The starting design is a 125-residue nanobody, modelled with its CDR3 loop lying along a SecDF P1 head subdomain domain-containing protein from Pontibacter. Each effect reported here rests on a computed assessment of a predicted interface, so neither structures nor outcomes are measured.

Target sequence: MKSVLTIVLFLLSYSETIAQEKLQTGQYLFSETGTAIVRLKGTDEVFSVNPEPVLTIQDFEEAIVGYAQAPKGRSRVLLIKLSPEGQRKFREFTLQNIGKMSGTVISGELYTAIEIMTMVDIQYLEIRMPGTKRSTKQLVNDLNAEIARNNK

Starting nanobody: QVQLQESGGGTVQPGGSLKLSCSAAPEILNDSTILGWFRQAPGQEREFVAGILWSDGRTYYADSVKGRFTISRDNAMNAVYLQMNSVKAEDTAVYYCAASSRGYFTTRASYWDYWGQGTQVTVSS

The predicted pose of the binder on its target:
């Protein structure tokens, strides 16, 4: 019995190492049965996500630097413009998953963790992160390069 | 101008009770609005305490306050309340009313758009 448990724990650890290859950039549904494990950037919080994305890089048209109100004044945000199809997918996804958690992964890192409260019909995903204008701008540039490589 | 205004802070003994109030400007209230409370102890970041969806009254609580604090709303008065029971020393903080109208919930303060000015709660014997 202990030998079987040890083998299973080793295999789960080995599988987790393989499954920890970067998730593709996209939008993901959180699930207790999800096999991908990601940490919310800037925190110790870890989430299980469904590794099949709801939105992919093909649904992103461009990234830009934006600004939003925050407790300490205005802060920089990453805005990701959804294609018309991406917007329809996101609207339907949020309508069908009220009460569930979702988040945006960029280059294997989880940037948001939100609970869907109502249907959300938006053209832009907002990624609110602390940092200098330079760090947000670099992420925007990197994401746009990824979009260009994948969307022709 | 003033979108949210708190009241009801003060000093309370451990194990005691206190009720905080927040009035909200009607223009920020809609079916996608969540109202809530954050708190900030000295040297700490703002921490989520409780939230309530304006439209249907669904509530959210931080684990540290579940069973002790109750959030409620009064739609006629455009108000939200935080009933604090069985208070502990670690509940000492400035309490902020906050609101977001984005259609989703998060405990991260940076995603909340409207903030009150804060009211001090001090738990001391």
């Amino acid at each position: 019995m202990k030998s079987v448990l040890t083998i299973v724990l080793f295999l789960l650890s080995y599988s987790e190492t393989i499954a920890q290859e970067k998730l593709q950039t996209g939008q993901y549904l959180f699930s207790e049965t999800g096999t991908a494990i990601v940490r919310l950037k800037g925190t110790d919080e870890v989430f299980s996500v469904n590794p099949e994305p709801v939105l992919t890089i093909q649904d992103f048209e461009e990234a830009i630097v934006g600004y939003a109100q925050a407790p300490k004044g205005r802060s920089r945000v990453l805005l990701i413009k959804l294609s018309p199809e991406g917007q329809r997918k996101f609207r339907e996804f949020t309508l069908q998953n009220i009460g569930k958690m979702s988040g945006t992964v960029i280059s294997g890192e989880l940037y948001t963790a939100i609970e869907i409260m109502t249907m959300v019909d938006i053209q832009y995903l907002e990624i609110r992160m602390p940092g200098t204008k330079r760090s947000t701008k670099q992420l925007v540039n990197d994401l746009n390069a990824e979009i260009a490589r994948n969307n022709k | 101008q003033v979108q949210l205004q708190e009241s009801g802070g003060g000093t309370v003994q451990p194990g005691g009770s206190l009720k905080l109030s927040c009035s909200a400007a009607p223009e920020i209230l809609n079916d996608s609005t969540i109202l809530g409370w954050f708190r900030q102890a000295p040297g700490q970041e703002r921490e989520f305490v409780a939230g309530i969806l304006w439209s249907d009254g669904r509530t959210y609580y931080a684990d540290s306050v579940k069973g002790r604090f109750t959030i409620s709303r009064d739609n006629a008065m455009n108000a939200v309340y935080l009933q604090m029971n069985s208070v502990k020393a670690e509940d000492t903080a400035v309490y902020y009313c906050a609101a977001s109208s984005r259609g989703y919930f998060t405990t991260r303060a940076s995603y909340w758009d409207y903030w009150g000015q804060g009211t001090q709660v001090t738990v001391s014997s």

Numbering runs sequentially along each chain, without an antibody scheme. In CDR3, Gly103 hydrogen-bonds backbone to backbone with target Met117 and Thr118, as Phe105 does with target Glu115, while Tyr104 rests on target Ile114. Binder Ser110, Tyr111 and Asp113 gather around target Arg128, and binder Arg102 pairs with target Glu126.

From the other loops, Ile34 and Leu53 lean on target Met117, and Tyr60 meets target Glu115. Framework Arg46 and Trp115 cover target Pro71, and Glu45 pairs with target Lys72. Every substitution is in the binder, and each mutant is compared with the incumbent, the best design so far.

## Mutant 1: positions 103 and 111

The pair p.Gly103Ile + p.Tyr111Thr is predicted to destabilize the complex. Gly103 brings the CDR3 backbone against target Met117 and Thr118, while binder Tyr111 lies on target Arg128 and hydrogen-bonds to its backbone. The mutant has no reliable pose, so its contacts cannot be read. Added bulk at 103 or the lost ring at 111 could be responsible. The starting design stays the incumbent.

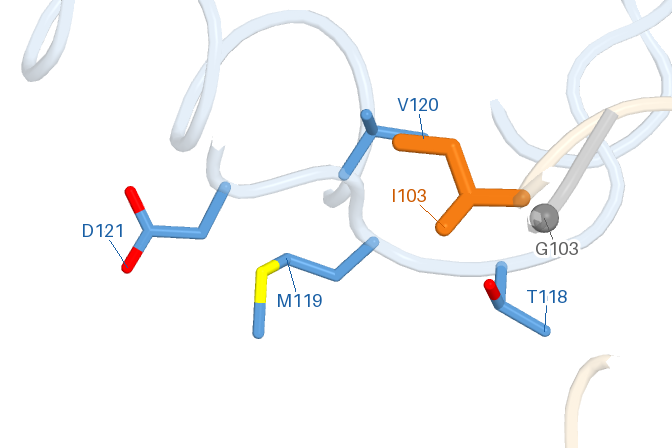
Here p.Gly103Ile is laid onto the earlier pose beside target Thr118, Met119 and Val120, with the old side chain gray, the new one orange and target residues blue. Throughout, dashed lines are the polar contacts of just the one model drawn; only those that persist from model to model count as bonds in the text.

## Mutant 2: positions 58 and 60

With p.Arg58Ile + p.Tyr60Ser, binding is predicted to weaken. Arg58 only grazes target Ile98 and Met117, but Tyr60 both covers target Glu115 and hydrogen-bonds to it. Serine keeps a hydroxyl but probably cannot reach as far, and isoleucine removes a positive charge. The mutant cannot be placed with confidence and is dropped.

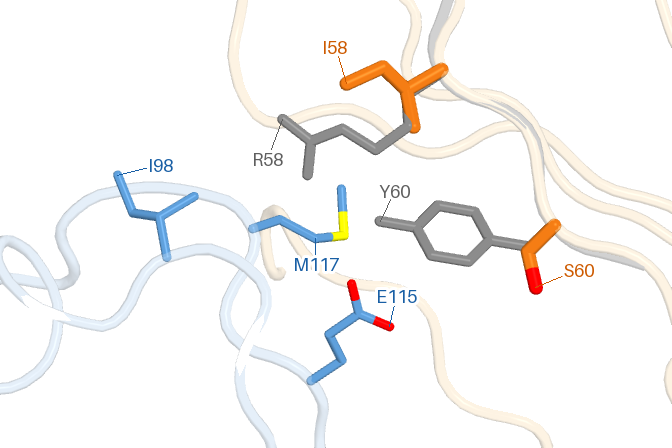
The substitutions p.Arg58Ile + p.Tyr60Ser are laid onto the earlier pose with target Ile98, Glu115 and Met117.

## Mutant 3: position 103

On its own, p.Gly103Leu is computed to be unfavorable. The backbone pairing with target Met117 and Thr118 gives way to an uncertain pose, and this time a single substitution is responsible. Glycine lets backbones approach closely and adopts angles that other residues find costly, so leucine plausibly crowds the target or distorts the loop. Gly103 stays.

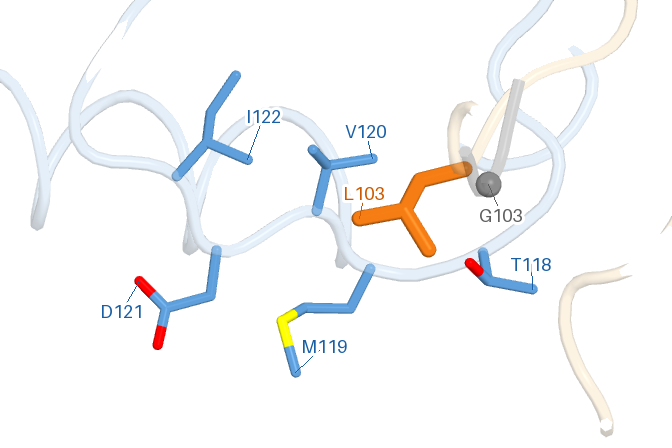
The earlier pose carries p.Gly103Leu near target residues Thr118 through Ile122.

## Mutant 4: positions 32 and 103

Combining p.Ser32Glu + p.Gly103Ala is expected to hurt. Ser32 in CDR1 only brushes target Thr118, one of the backbone partners of Gly103, and no dependable pose emerges once both are replaced. Even a methyl group may be too much at 103, although the new glutamate could contribute. Neither is kept.

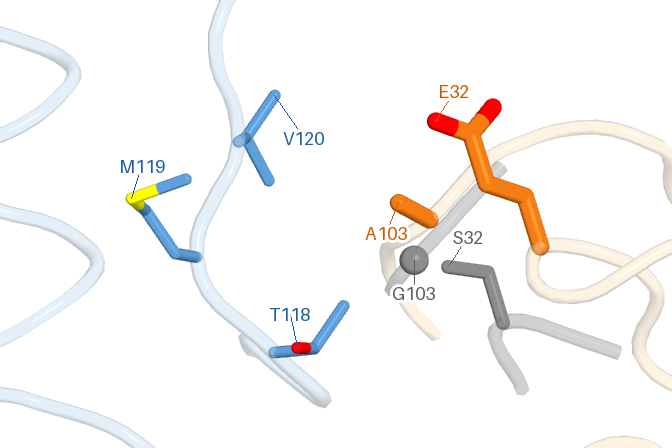
The pair p.Ser32Glu + p.Gly103Ala appears with target Thr118, Met119 and Val120.

## Mutant 5: positions 53 and 103

The mutant p.Leu53Ile + p.Gly103Asp is predicted to bind more weakly. Leu53 in CDR2 rests on target Met117, and isoleucine keeps its hydrophobicity while moving the branch toward the backbone. Aspartate puts bulk and charge where Gly103 pairs with the target. The pose is unresolved, but the result with p.Gly103Leu makes 103 the likelier cause. The incumbent stands.

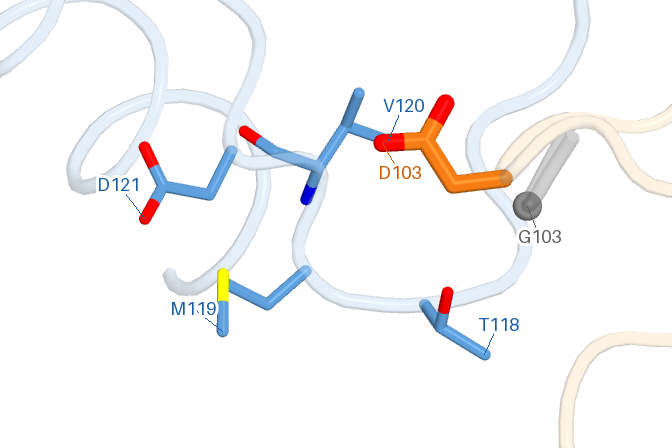
Laid onto the earlier pose, p.Gly103Asp is shown with target residues Thr118 through Asp121.

## Mutant 6: positions 105 and 111

Together, p.Phe105Thr + p.Tyr111Phe are computed to be unfavorable. Phe105 spreads its ring over target Glu115 and Met117, a surface threonine is probably too small to cover. Phenylalanine at 111 keeps the ring but lacks the hydroxyl, the likely donor to the backbone of target Arg128. No trustworthy pose distinguishes these possibilities, and both substitutions are discarded.

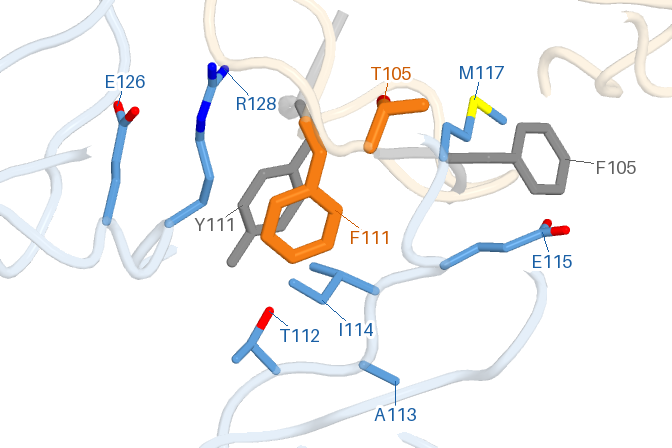
The substitutions p.Phe105Thr + p.Tyr111Phe are drawn with target residues including Glu115, Met117 and Arg128.

## Mutant 7: positions 60 and 111

Introducing p.Tyr60Val + p.Tyr111Gln is predicted to destabilize the complex. Each tyrosine supplies both packing and a hydrogen bond, Tyr60 to target Glu115 and Tyr111 to target Arg128. Valine cannot hydrogen-bond through its side chain, and glutamine lacks the broad aromatic face. Either loss could explain why no convincing pose is found. The starting design remains the incumbent.

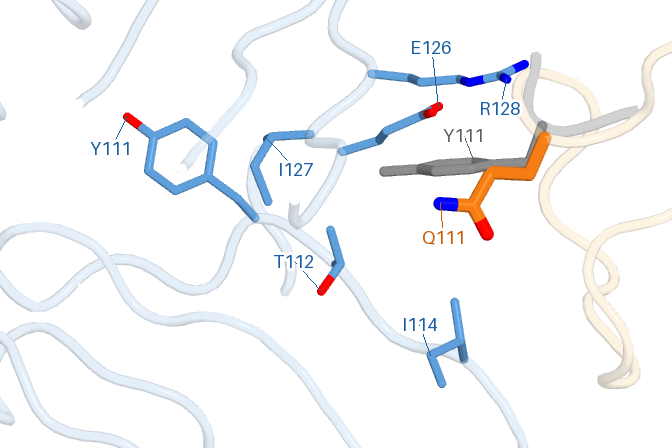
On the earlier pose, p.Tyr111Gln is shown with target residues including Glu126, Ile127 and Arg128.

## Mutant 8: positions 58 and 110

The pair p.Arg58Lys + p.Ser110Leu is predicted to strengthen binding. Where Arg58 merely skims target Ile98 and Met117, Lys58 forms a salt bridge with target Glu115. Leu110 keeps the hydrogen bond to target Arg128, which comes from the binder's backbone and so survives a change of side chain. It also settles against Arg128 and neighboring Met129, whose long side chains offer nonpolar surface. Both gains are plausible causes, though neither is isolated. This mutant becomes the incumbent.

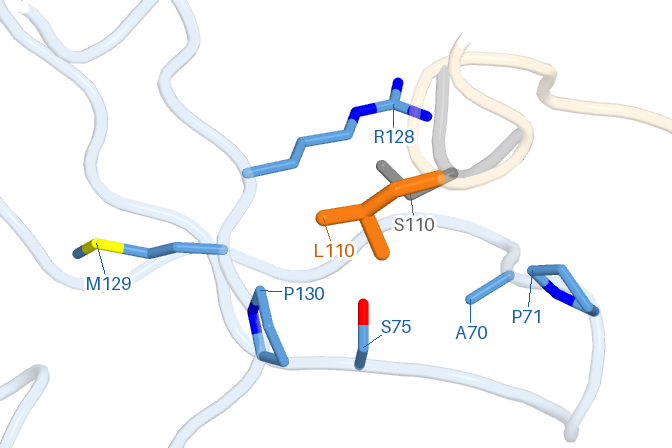
The substitution p.Ser110Leu is shown among target residues including Pro71, Arg128, Met129 and Pro130.

## Mutant 9: position 102

Making p.Arg102Lys is expected to help. Arg102 forms a salt bridge with target Glu126 but also sits near the like charge of target Arg128. In this model, Lys102 remains near Arg128 and shows no salt bridge, so the contacts do not explain the gain. Lys102 is carried forward into the new incumbent.

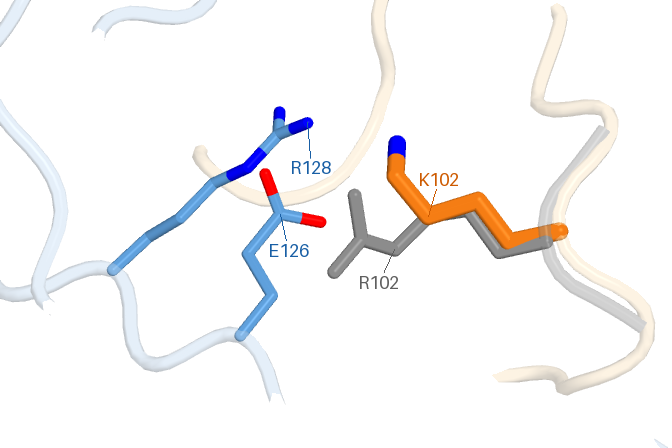
The substitution p.Arg102Lys is drawn with target Glu126 and Arg128.

## Mutant 10: positions 60 and 104

For p.Tyr60Leu + p.Tyr104Ser, the prediction is much weaker binding. Leucine cannot reproduce the hydrogen bond from Tyr60 to target Glu115, and serine offers little to replace the ring of Tyr104 on target Ile114. Stripping aromatic cover from these adjacent target residues may be why the binder finds no settled position. The incumbent keeps both tyrosines.

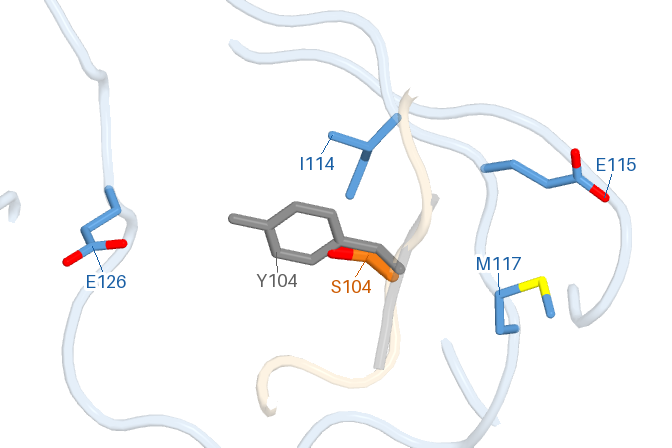
The substitution p.Tyr104Ser appears with target Ile114, Glu115, Met117 and Glu126.

## Mutant 11: positions 53 and 56

In CDR2, p.Leu53Asn + p.Asp56Asn is predicted to stabilize the complex greatly. Asn53 lies against target Met117 just as Leu53 does, and residue 56 makes no consistent target contact before or after. The contacts therefore leave the gain unexplained. Removing a negative charge or altering the loop's preferred shape might matter, but neither substitution can take the credit alone. Both enter the new incumbent.

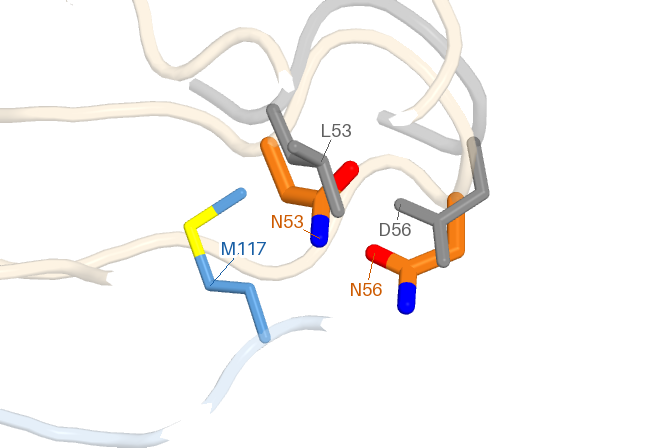
The pair p.Leu53Asn + p.Asp56Asn is shown with target Met117.

## Mutant 12: position 33

The CDR1 substitution p.Thr33Asn is computed to be strongly unfavorable. Threonine and asparagine alike make only glancing contact with target Met117, yet over in CDR3, Leu110 loses its packing on target Met129. That remote change suggests Thr33 helps position the loops, perhaps through its branched side chain. Thr33 is retained.

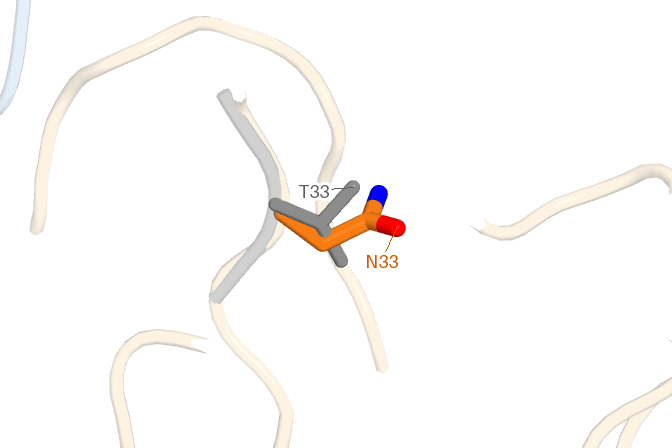
The substitution p.Thr33Asn is shown with no target residue close enough to draw.

## Mutant 13: positions 53 and 104

Applying p.Asn53Phe + p.Tyr104Phe is expected to hurt a great deal. The binder takes a different pose: residue 53 leaves target Met117 for target Glu32, and residue 104 leaves target Ile114 for target Phe30, Ser31, Phe47 and Met101. A ring at 53 may not fit the original site, or the hydroxyl at 104 may matter. New hydrophobic contacts need not make a better interface, and the incumbent stands.

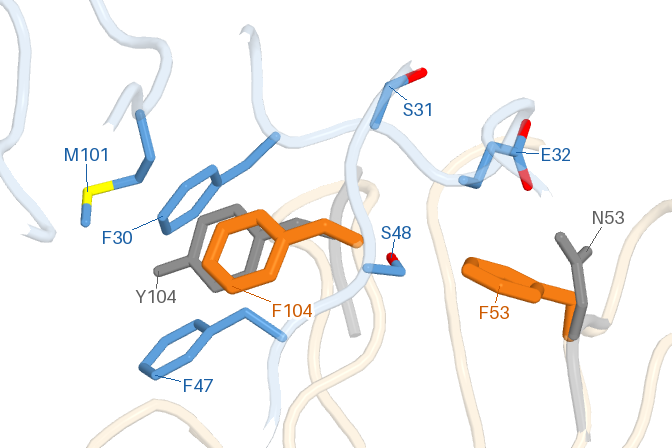
With the old binder laid onto the new pose, p.Asn53Phe + p.Tyr104Phe is shown near target residues including Phe30, Glu32, Phe47 and Met101.

## Mutant 14: positions 32 and 101

Predicted binding is about the same with p.Ser32Gly + p.Ser101Arg. Gly32 brushes target Met117 and Thr118 as the serine does, and residue 101 finds no lasting partner as serine or arginine. The added charge apparently has nothing to engage. The incumbent is unchanged.

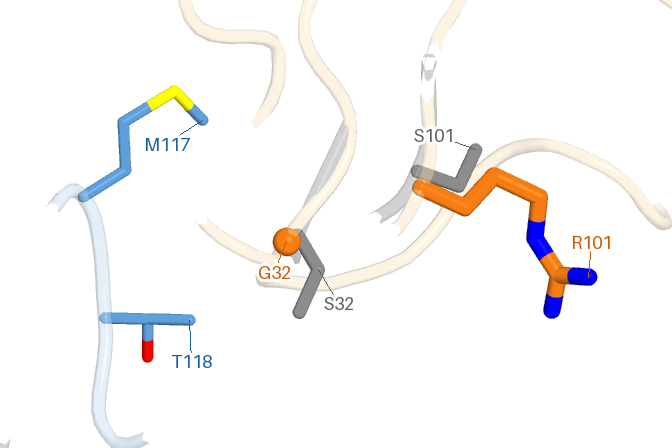
The pair p.Ser32Gly + p.Ser101Arg is drawn with target Met117 and Thr118.

## Mutant 15: position 32

Taken alone, p.Ser32Gly is computed to be roughly neutral. The light contact with target Met117 and Thr118 persists, suggesting that the serine side chain contributes little. It also seems unlikely that the previous mutant concealed two large, opposing effects. Ser32 stays in the incumbent.

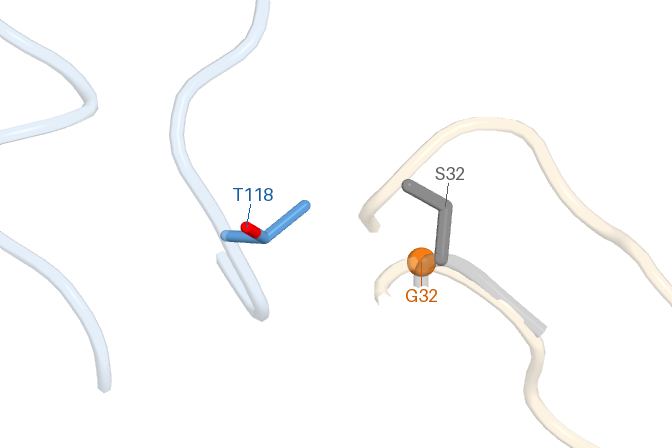
The substitution p.Ser32Gly appears beside target Thr118.

## Mutant 16: position 30

Little change in binding is expected from p.Asn30Thr. Neither side chain contacts the target consistently, so this polar exchange in CDR1 appears to fall outside the interface. It is not carried forward.

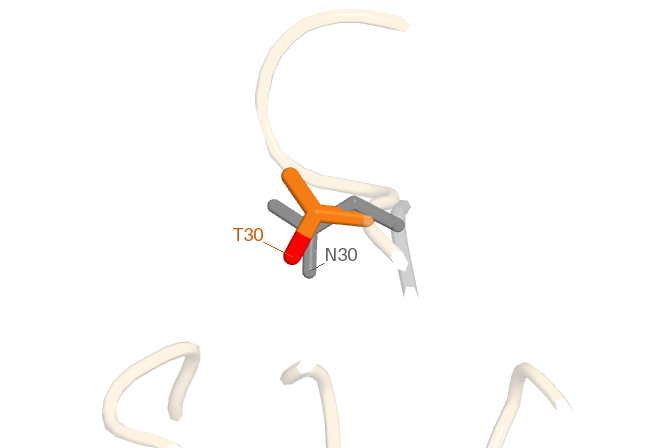
The substitution p.Asn30Thr is shown without target residues, none being near enough.

## Mutant 17: positions 111 and 113

The combination p.Tyr111Ile + p.Asp113Ser is predicted to destabilize the complex severely. Target Arg128 loses the ring and hydrogen bond of binder Tyr111, along with the salt bridge from Asp113. Ile111 only grazes target Glu126, and Ser113 only grazes target Gln69. Leu110 also gives up its hydrogen bond to Arg128 and its packing on target Met129.

Binder Tyr96 and Tyr104 gain contact with target Pro71 and Val120, respectively, while binder Arg108 replaces Lys102 as the like charge near Arg128. The loop seems to shift once its hold on that arginine is gone, and the mutant is rejected.

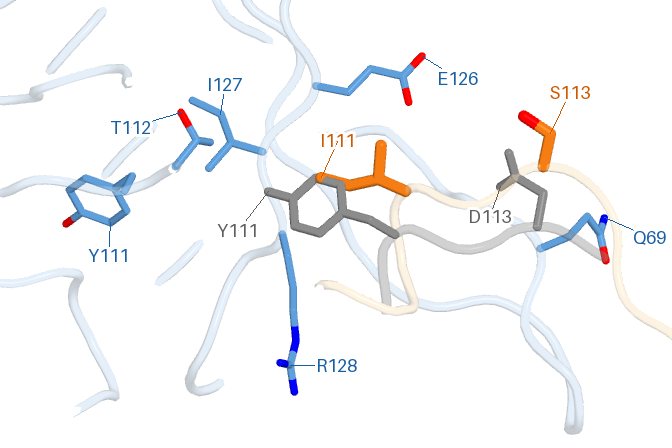
The pair p.Tyr111Ile + p.Asp113Ser is shown with target residues including Gln69, Glu126 and Arg128.

## The resulting design

The best design overall is mutant 11, carrying p.Leu53Asn + p.Asp56Asn + p.Arg58Lys + p.Arg102Lys + p.Ser110Leu. It is predicted to bind far more strongly than the start, with a confidently modelled interface. In this model Lys102 does form a salt bridge with target Glu126, so that contact varies between predictions.

Final nanobody: QVQLQESGGGTVQPGGSLKLSCSAAPEILNDSTILGWFRQAPGQEREFVAGINWSNGKTYYADSVKGRFTISRDNAMNAVYLQMNSVKAEDTAVYYCAASSKGYFTTRALYWDYWGQGTQVTVSS

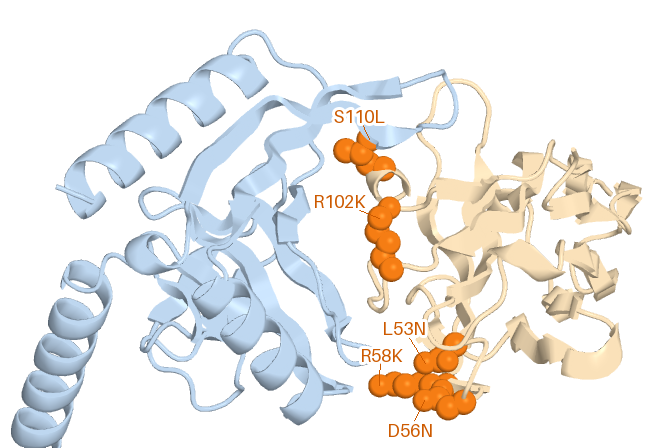
The whole final complex shows the target in pale blue, the binder in pale orange and the side chains that differ from the start as orange spheres.

## What this target wants

The predictions favor a CDR3 that pairs backbones with the target from Glu115, in a strand, to Thr118 in the following loop. That arrangement appears to need glycine at binder position 103, flanked by Tyr104 on target Ile114 and Phe105 on target Glu115 and Met117. Glu115 is also well served by the binder's Tyr60 and a positive Lys58, while Met117 accommodates binder Ile34 and Asn53, the latter favored together with Asn56.

Around target Arg128, the favored combination is hydrophobic Leu110 reaching target Met129, Tyr111 supplying a ring and a hydrogen bond, and Asp113 supplying negative charge. Lysine is preferred to arginine at 102, near target Glu126, and framework Arg46 and Trp115 cover target Pro71.

The clearest things to avoid are a side chain at 103 and asparagine in place of Thr33. Replacing the aromatic residues at 60, 104, 105 or 111 is also disfavored, though that evidence comes entirely from paired substitutions. The changes tried on the incumbent at 30, 32 and 101 offer no predicted gain.